Editing a minibinder against an Rrf2 family repressor

The starting design was a 90-residue minibinder that laid its first and third helices against an Rrf2 family nitric oxide-sensitive transcriptional repressor from Pseudomonadota. All structures here, and all verdicts on whether an edit strengthened, weakened or maintained binding, were computed rather than measured.

Target sequence: MRLSSYTDYALRTLVFLALKSDGLATISDIAQTYGISKNHLMKVAHQLSQLGYVEAVRGRGGGLRLGRRAEDIRIGDVVRATEQELDILECFSDSSTAFCRLNPTCVLKYALKEALGAFLAVLDDYTLADLVKPRRTLAGLLDLSPPPAAGSA

Starting binder: NNVENATLEELQQLFYDAFNRADGLSDAEVVRVRDELRAYFRAMARRWARKRARGLSEAGEIRYRQFSTLLEFFEFWSRMVDEDVRARAQ

Here is the predicted structure of the unmutated complex.
């Protein structure tokens, strides 16, 4: 299973903005930092703003900031909002009838729905704030040796 | 062509299409595309100003917020165009 580039860029944008919480960021700053397309980021940032995750500040010296506090942004919610292809099988579609006519008792369908639920439930345990606190985030996920925080002196 | 009559969806598509074209255009042509889009945004802003003066329904407020957000991102793009042109002139 692979998350879309939209979800990837959305999460990267949010991480960048959380790390720059005392200032505004431009699309150019984010694109330069991650080495990715300005066109993709402009569209992603616009869509995140429509969802309320990003706020655009107008005027000279304007830019982007988080539209909510980092501790109020759950990673599972972001993934749900940005990922349209979490349906692993065609029969997950609400209007799908032609390919999964067998019934609501399809064991494979229920097993995969449960697995998707577990995937999102893990992400629900993390906020954006957790992702930008290197030691807690890394220790809480998989690795006992988090990288040192950049710029700590 | 249809500056006064563009829908929000049409304007969004024109704006996204400008991104795709910009990579292949000269600085002068990018500025021209940006200025053409600005006319569309200004026309739509005038239409919204009139609608807002009369009071918006709940649905109208949602549509206005969608336009306002798109306008903010057009302004970011417009500044980026100017910055890029200025940087290359140096």
């Amino acid at each position: 299973m692979r998350l879309s580039s939209y979800t990837d860029y959305a999460l990267r944008t949010l991480v960048f903005l959380a790390l720059k919480s005392d200032g505004l960021a431009t699309i150019s700053d984010i694109a330069q930092t991650y080495g990715i397309s300005k066109n993709h980021l402009m569209k992603v940032a616009h869509q995140l703003s429509q969802l309320g995750y990003v706020e655009a500040v107008r005027g000279r010296g304007g830019g982007l900031r988080l539209g909510r506090r980092a501790e109020d942004i759950r990673i599972g919610d972001v993934v749900r909002a940005t990922e349209q292809e979490l349906d692993i099988l065609e029969c997950f579609s609400d209007s799908s009838t032609a390919f999964c006519r067998l019934n609501p008792t399809c064991v494979l369908k229920y097993a995969l729905k449960e697995a998707l639920g577990a995937f999102l439930a893990v992400l629900d345990d993390y906020t954006l704030a957790d992702l930008v606190k290197p030691r807690r985030t890394l220790a809480g996920l998989l690795d006992l040796s988090p990288p040192p925080a950049a710029g700590s002196a | 062509n249809n500056v006064e009559n563009a829908t929000l969806e049409e304007l969004q598509q024109l704006f996204y299409d400008a991104f795709n074209r910009a990579d292949g255009l000269s600085d002068a042509e990018v500025v021209r595309v940006r200025d053409e889009l600005r006319a569309y945004f200004r026309a739509m802003a005038r239409r919204w100003a009139r609608k807002r003066a009369r009071g918006l329904s709940e649905a109208g407020e949602i549509r206005y917020r969608q336009f306002s957000t798109l306008l903010e991102f057009f302004e970011f793009w417009s500044r980026m165009v100017d910055e890029d042109v200025r940087a290359r002139a140096q």

On the binder's first helix, Tyr16, Phe19 and Asp23 met a helical stretch of the target between Asn39 and His46. On its third helix, Phe73 and Phe76 reached from that stretch to the target's strand residues Ala56 and Leu64. Binder Glu75 and Asp84 formed salt bridges with target Arg58 and Lys38, respectively. Each variant was made from the best design so far, called the parent sequence, and compared with it.

The first variant changed Tyr16 to Gln, and predicted binding was far weaker. The tyrosine had rested against target Lys43 and hydrogen-bonded to His46. Glutamine can also form hydrogen bonds, but it lacks a broad ring, so lost packing was a likely cause. The variant could not be placed reliably on the target, leaving its contacts unknown.

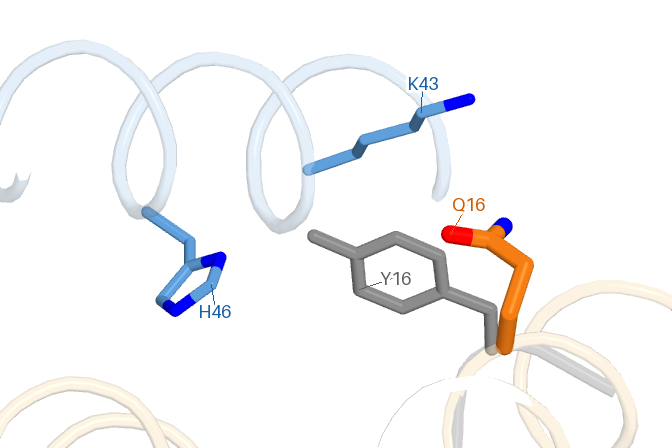
Tyr16 to Gln overlaid on the earlier pose, with the old side chain in gray, the new one in orange, and target Lys43 and His46 in blue. Dashes in these pictures mark polar contacts in a single prediction; some don't hold up in repeat predictions, and the text doesn't count them.

Changing Asp23 to Ile decreased predicted affinity. The aspartate had made a hydrogen bond to target Asn39, which the hydrocarbon side chain of isoleucine cannot do. No dependable complex emerged, but the result suggested that this spot preferred a polar partner.

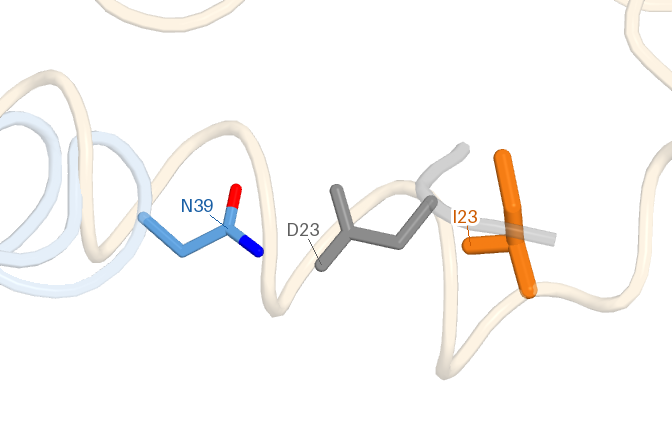
Asp23 to Ile overlaid on the earlier pose, beside target Asn39.

Two third-helix edits, Thr69 to Ile and Phe73 to Trp, together came out behind in the prediction. Thr69 had only grazed target His46 and Ser49, whereas Phe73 had nestled among Met42, Ala45, His46, Ser49, Ala56 and Leu64. The larger replacements may have crowded this patch, though the variant's placement was uncertain and neither edit could be blamed alone.

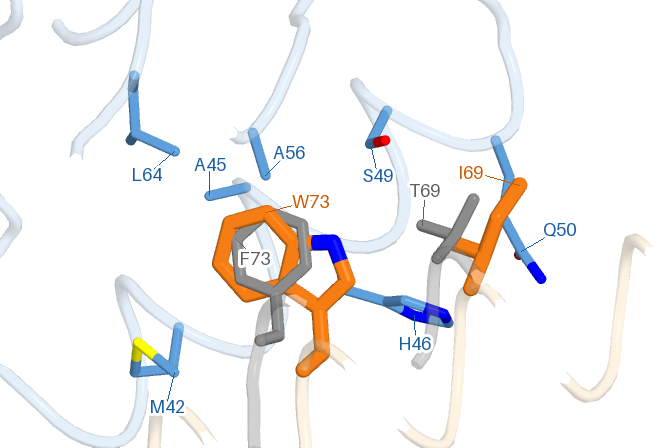
Phe73 to Trp and Thr69 to Ile, with target residues including Met42, His46, Ser49 and Leu64.

With Tyr16 to Ser, predicted affinity fell sharply. Serine kept a hydroxyl but held it close to the backbone, probably too far away to replace the bond to target His46, and it had no ring to lay against Lys43. The model offered no trustworthy arrangement in which to check this.

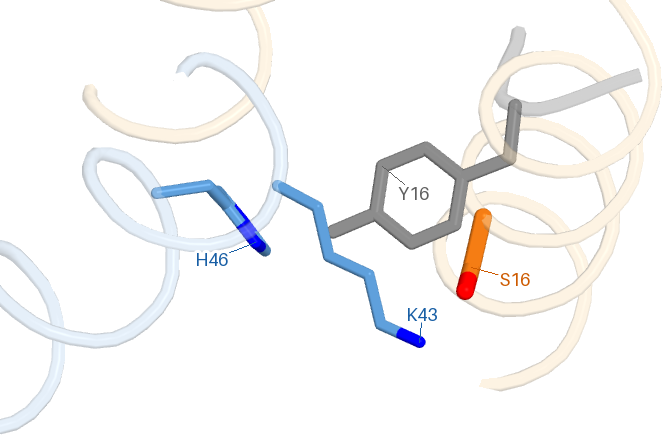
Tyr16 to Ser, near target Lys43 and His46.

Thr69 to Ser gave weaker predicted binding. The edit removed just a methyl group from a residue that had lightly brushed target His46 and Ser49, and the variant had no well-defined position on the target. Such marginal contacts did not explain the loss.

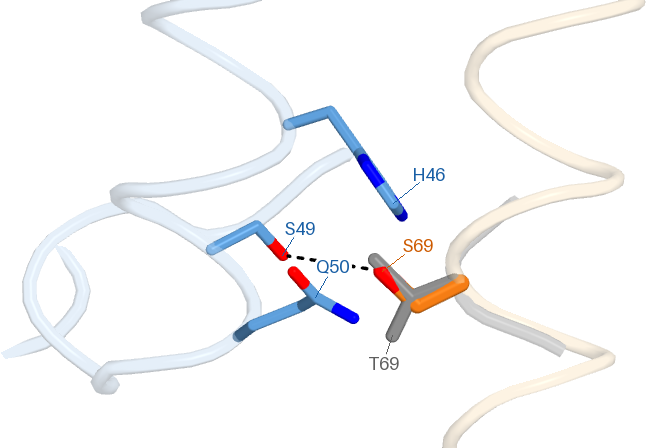
Thr69 to Ser, with target His46, Ser49 and Gln50.

On the first helix, Asn20 to Asp increased predicted affinity. The asparagine had made no lasting contact, while the aspartate formed a salt bridge with target Lys43. The two side chains are nearly the same shape, so a negative charge near the lysine plausibly helped, at least in this version of the binder. The variant became the parent sequence.

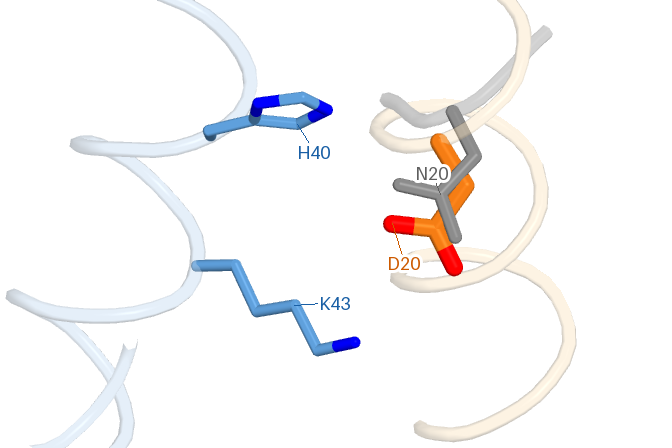
Asn20 to Asp beside target His40 and Lys43, with the old binder overlaid on the new pose.

The next variant combined Gln12 to Arg, on the first helix, with Asp84 to Glu, on the third, and it came out behind in the prediction. Arg12 lay against target His46 as the glutamine had, and Glu84 kept the salt bridge to target Lys38. Longer side chains can cost more to hold still, but the contacts themselves showed no reason for the decline.

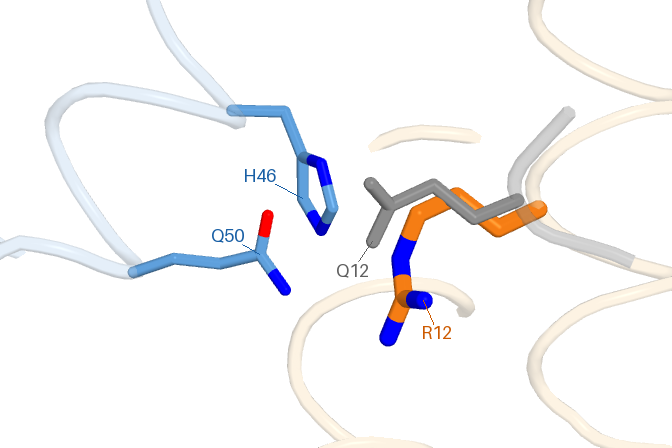
Gln12 to Arg, with target His46 and Gln50.

Pairing Ala22 to Ser with Phe73 to Thr made predicted binding much weaker. Ala22, on the first helix, had sat against target Asn39, and Phe73 had spanned the patch between the target's helix and strands. A small, polar threonine could hardly cover the same surface. That was a plausible cause, although the serine may have contributed and no reliable binding geometry was found.

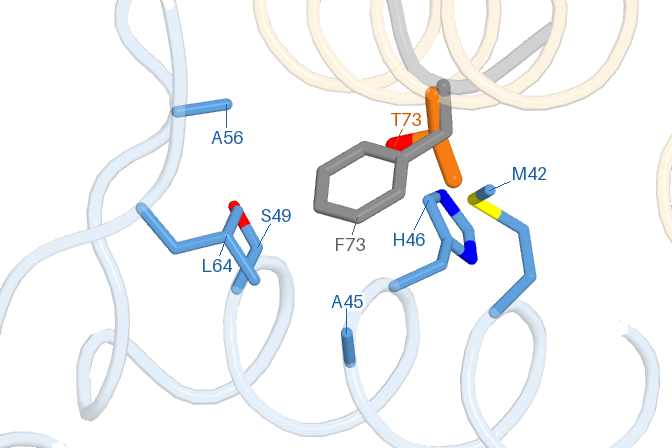
Phe73 to Thr overlaid on the earlier pose, among target Met42, Ala45, His46, Ser49, Ala56 and Leu64.

Phe19 to Tyr together with Asp20 to Gly finished far behind the parent sequence in the prediction. Phe19 had been touching target Asn39, Met42 and Lys43, and Asp20 had been paired with that lysine. The added hydroxyl may have fitted poorly, while glycine removed the charge and may have loosened the helix. These effects could not be separated, and the new contacts were unresolved.

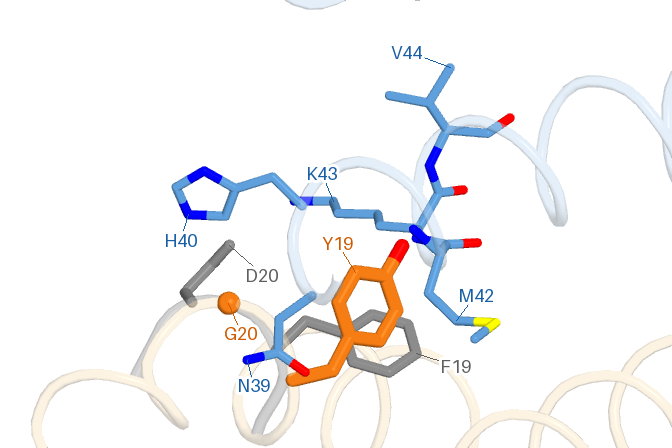
Phe19 to Tyr and Asp20 to Gly overlaid on the earlier pose, with target residues including Asn39, Met42 and Lys43.

When Phe73 to Met was combined with Asp84 to Gly, predicted affinity decreased steeply. The binder gave up both the ring that had lain between target His46 and Leu64 and the charge that had paired with Lys38. Methionine is hydrophobic but lacks a ring's flat, rigid face, and glycine favors helices poorly. Either edit could have mattered, and the model did not settle on a complex.

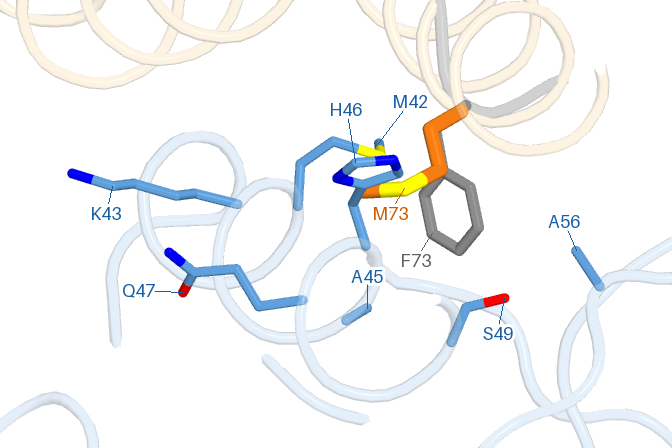
Phe73 to Met overlaid on the earlier pose, with target residues including Met42, His46, Ser49 and Ala56.

Phe76 to Met, on the third helix, made predicted binding far stronger. In the parent sequence the ring had touched target Met42 and Ala56. The methionine kept only the Met42 contact, but binder Met80, one turn along, now reached target Ile27. A slimmer, flexible side chain may have let the helix settle more comfortably against the target. This edit was carried forward alongside Asp20.

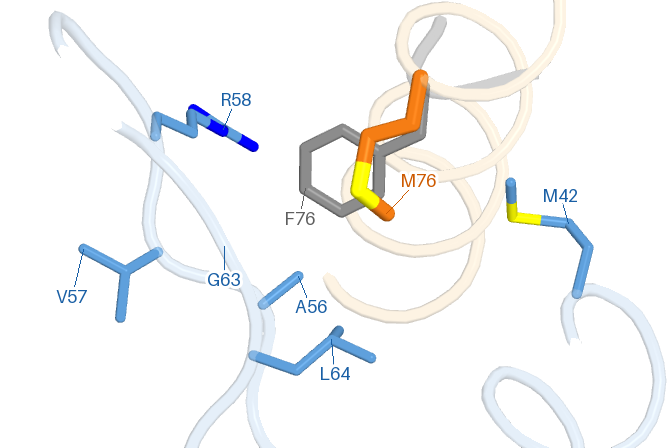
Phe76 to Met, with target residues including Met42, Ala56, Gly63 and Leu64.

A variant carrying Phe19 to Ser and Glu72 to Ile came out ahead in the prediction. Ser19 traded the ring's packing against target Asn39, Met42 and Lys43 for a hydrogen bond to the backbone of Asn39. On the third helix, Ile72 lost the glutamate's salt bridge to target Arg58 but still leaned on that residue and also touched Ala56. The gain could have come from the new hydrogen bond, the nonpolar cover over the strand, or both. Both edits joined the parent sequence.

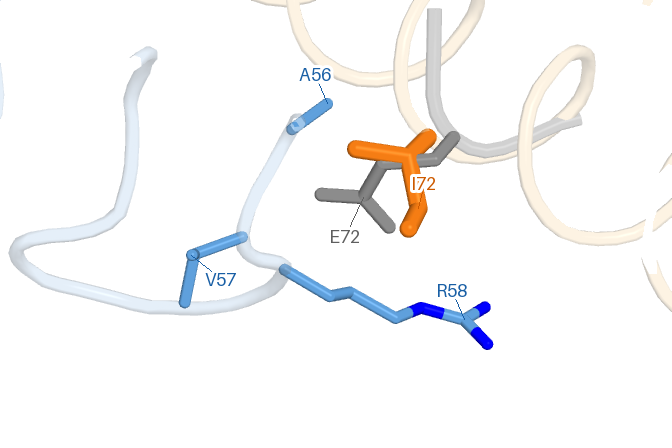
Glu72 to Ile, beside target Ala56, Val57 and Arg58.

Predicted affinity decreased with Tyr16 to Asn plus Asp23 to Glu. Tyr16 had been lying along target Lys43, His46 and Gln47 and hydrogen-bonding to the histidine, whereas Asn16 only skimmed Lys43. Glu23 kept the aspartate's bond to target Asn39 but lost the one to Ser37. Elsewhere, binder Met76 gained a contact with target Gly63, but it and Phe73 both left Met42, and binder Trp77 lost its hydrogen bond to Asn39. Edits on one helix had apparently disturbed the seating of the other.

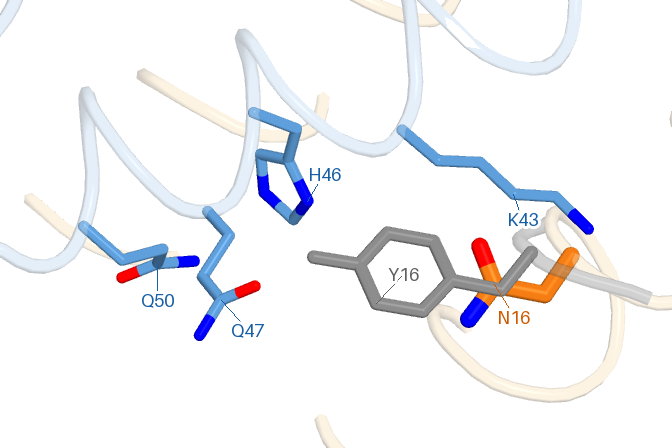
Tyr16 to Asn, with target Lys43, His46, Gln47 and Gln50.

Ala22 to Gly and Phe73 to Trp together left predicted binding far weaker. Gly22 retained little of the alanine's contact with target Asn39. Trp73 kept all the phenylalanine's partners and added target Val54, but binder Leu70 came away from His46. The bulkier ring may have displaced its neighbor, or the glycine may have destabilized the first helix. Reaching more of the target from one position did not ensure a better overall fit.

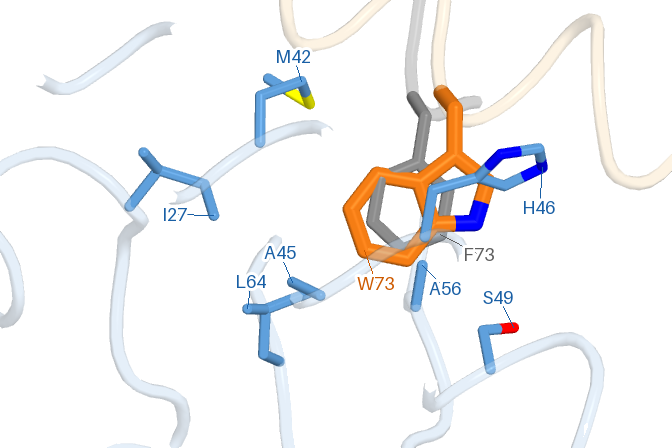
Phe73 to Trp, with target residues including Ile27, Met42, His46 and Leu64.

Changing Asp20 to Ser left predicted affinity essentially unchanged. The salt bridge to target Lys43 disappeared and the serine found no regular partner, while binder Phe15 picked up a contact with target Met42. That packing may have compensated, or the bridge may have counted for little in this parent sequence, which kept Asp20.

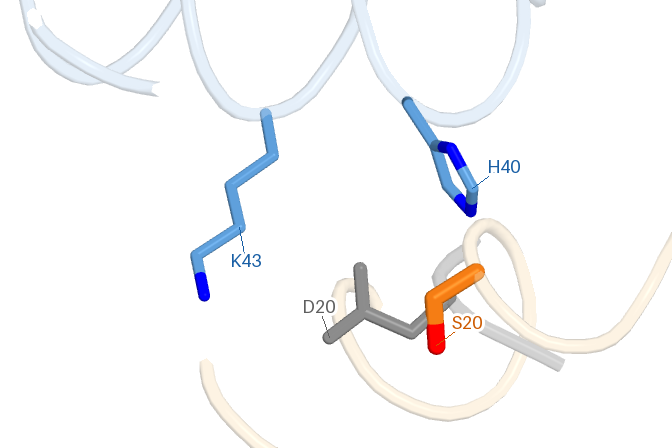
Asp20 to Ser, near target His40 and Lys43.

The combination of Tyr16 to Ala and Leu70 to His came out far behind in the prediction. Ala16 held none of the tyrosine's contacts, although His70, on the third helix, still met target His46 as the leucine had. Binder Gln12 also slipped off His46, and Met76 off target Met42. The earlier single edits at position 16 made the missing tyrosine the likelier cause, without clearing His70.

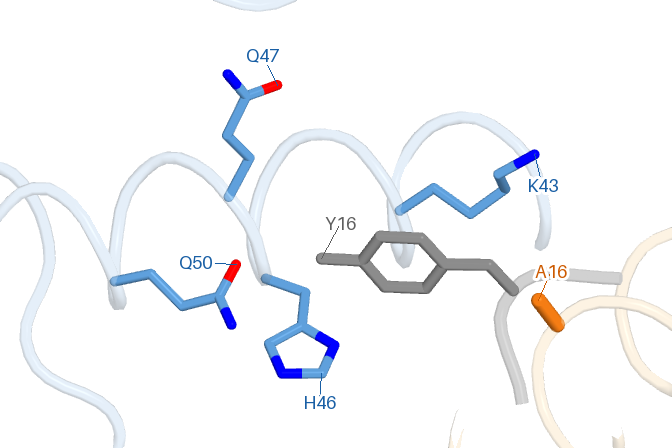
Tyr16 to Ala, with target Lys43, His46, Gln47 and Gln50.

Asn2 to Asp came out about level in the prediction. This position lay in a loop at the binder's amino terminus, where neither side chain engaged the target, so the added charge presumably had nothing to pair with. The edit was not kept.

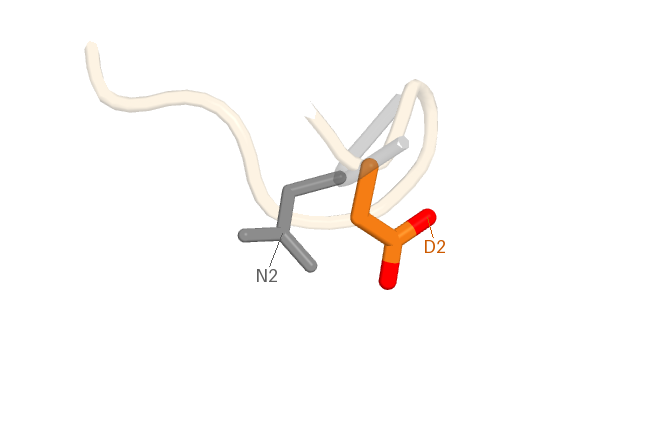
Asn2 to Asp, with no target residue close enough to be drawn.

The best design overall carried Phe19 to Ser, Asp in place of Asn20, Glu72 to Ile and Phe76 to Met. Its predicted binding was far stronger than that of the starting design, and its interface was modelled with confidence.

Final binder: NNVENATLEELQQLFYDASDRADGLSDAEVVRVRDELRAYFRAMARRWARKRARGLSEAGEIRYRQFSTLLIFFEMWSRMVDEDVRARAQ

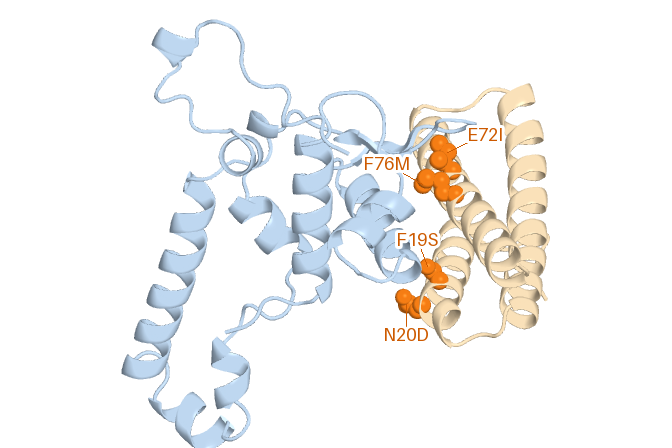
The whole final complex, with the target in pale blue, the binder in pale orange, and side chains that differ from the start as orange spheres.

Against this target, the predictions favored two aromatic anchors on the binder: a tyrosine at position 16, lying along target Lys43, His46 and Gln47, and a phenylalanine at 73, between the target's helix and strands. Every variant that replaced either fell behind, though position 73 was only ever edited alongside another. Nonpolar packing surrounded these anchors, with binder Leu70 on target His46 and Met80 on Ile27, Lys38 and Met42. At position 76, next to target Met42, flexible methionine did much better than phenylalanine.

Around target Ser37 and Asn39, the favored design used short polar side chains, Ser19 and Asp23, supported by Ala22 and Trp77. Ser19 was favored jointly with Ile72, which covered target Ala56 and Arg58. Acidic binder residues at 20, 75 and 84 met target Lys43, Arg58 and Lys38, although serine served about equally well at 20. The predictions argued against smaller side chains at 16, isoleucine at 23 and serine at 69, and, less certainly because the edits came in pairs, against resizing Phe73 or putting glycine into the contacting helices.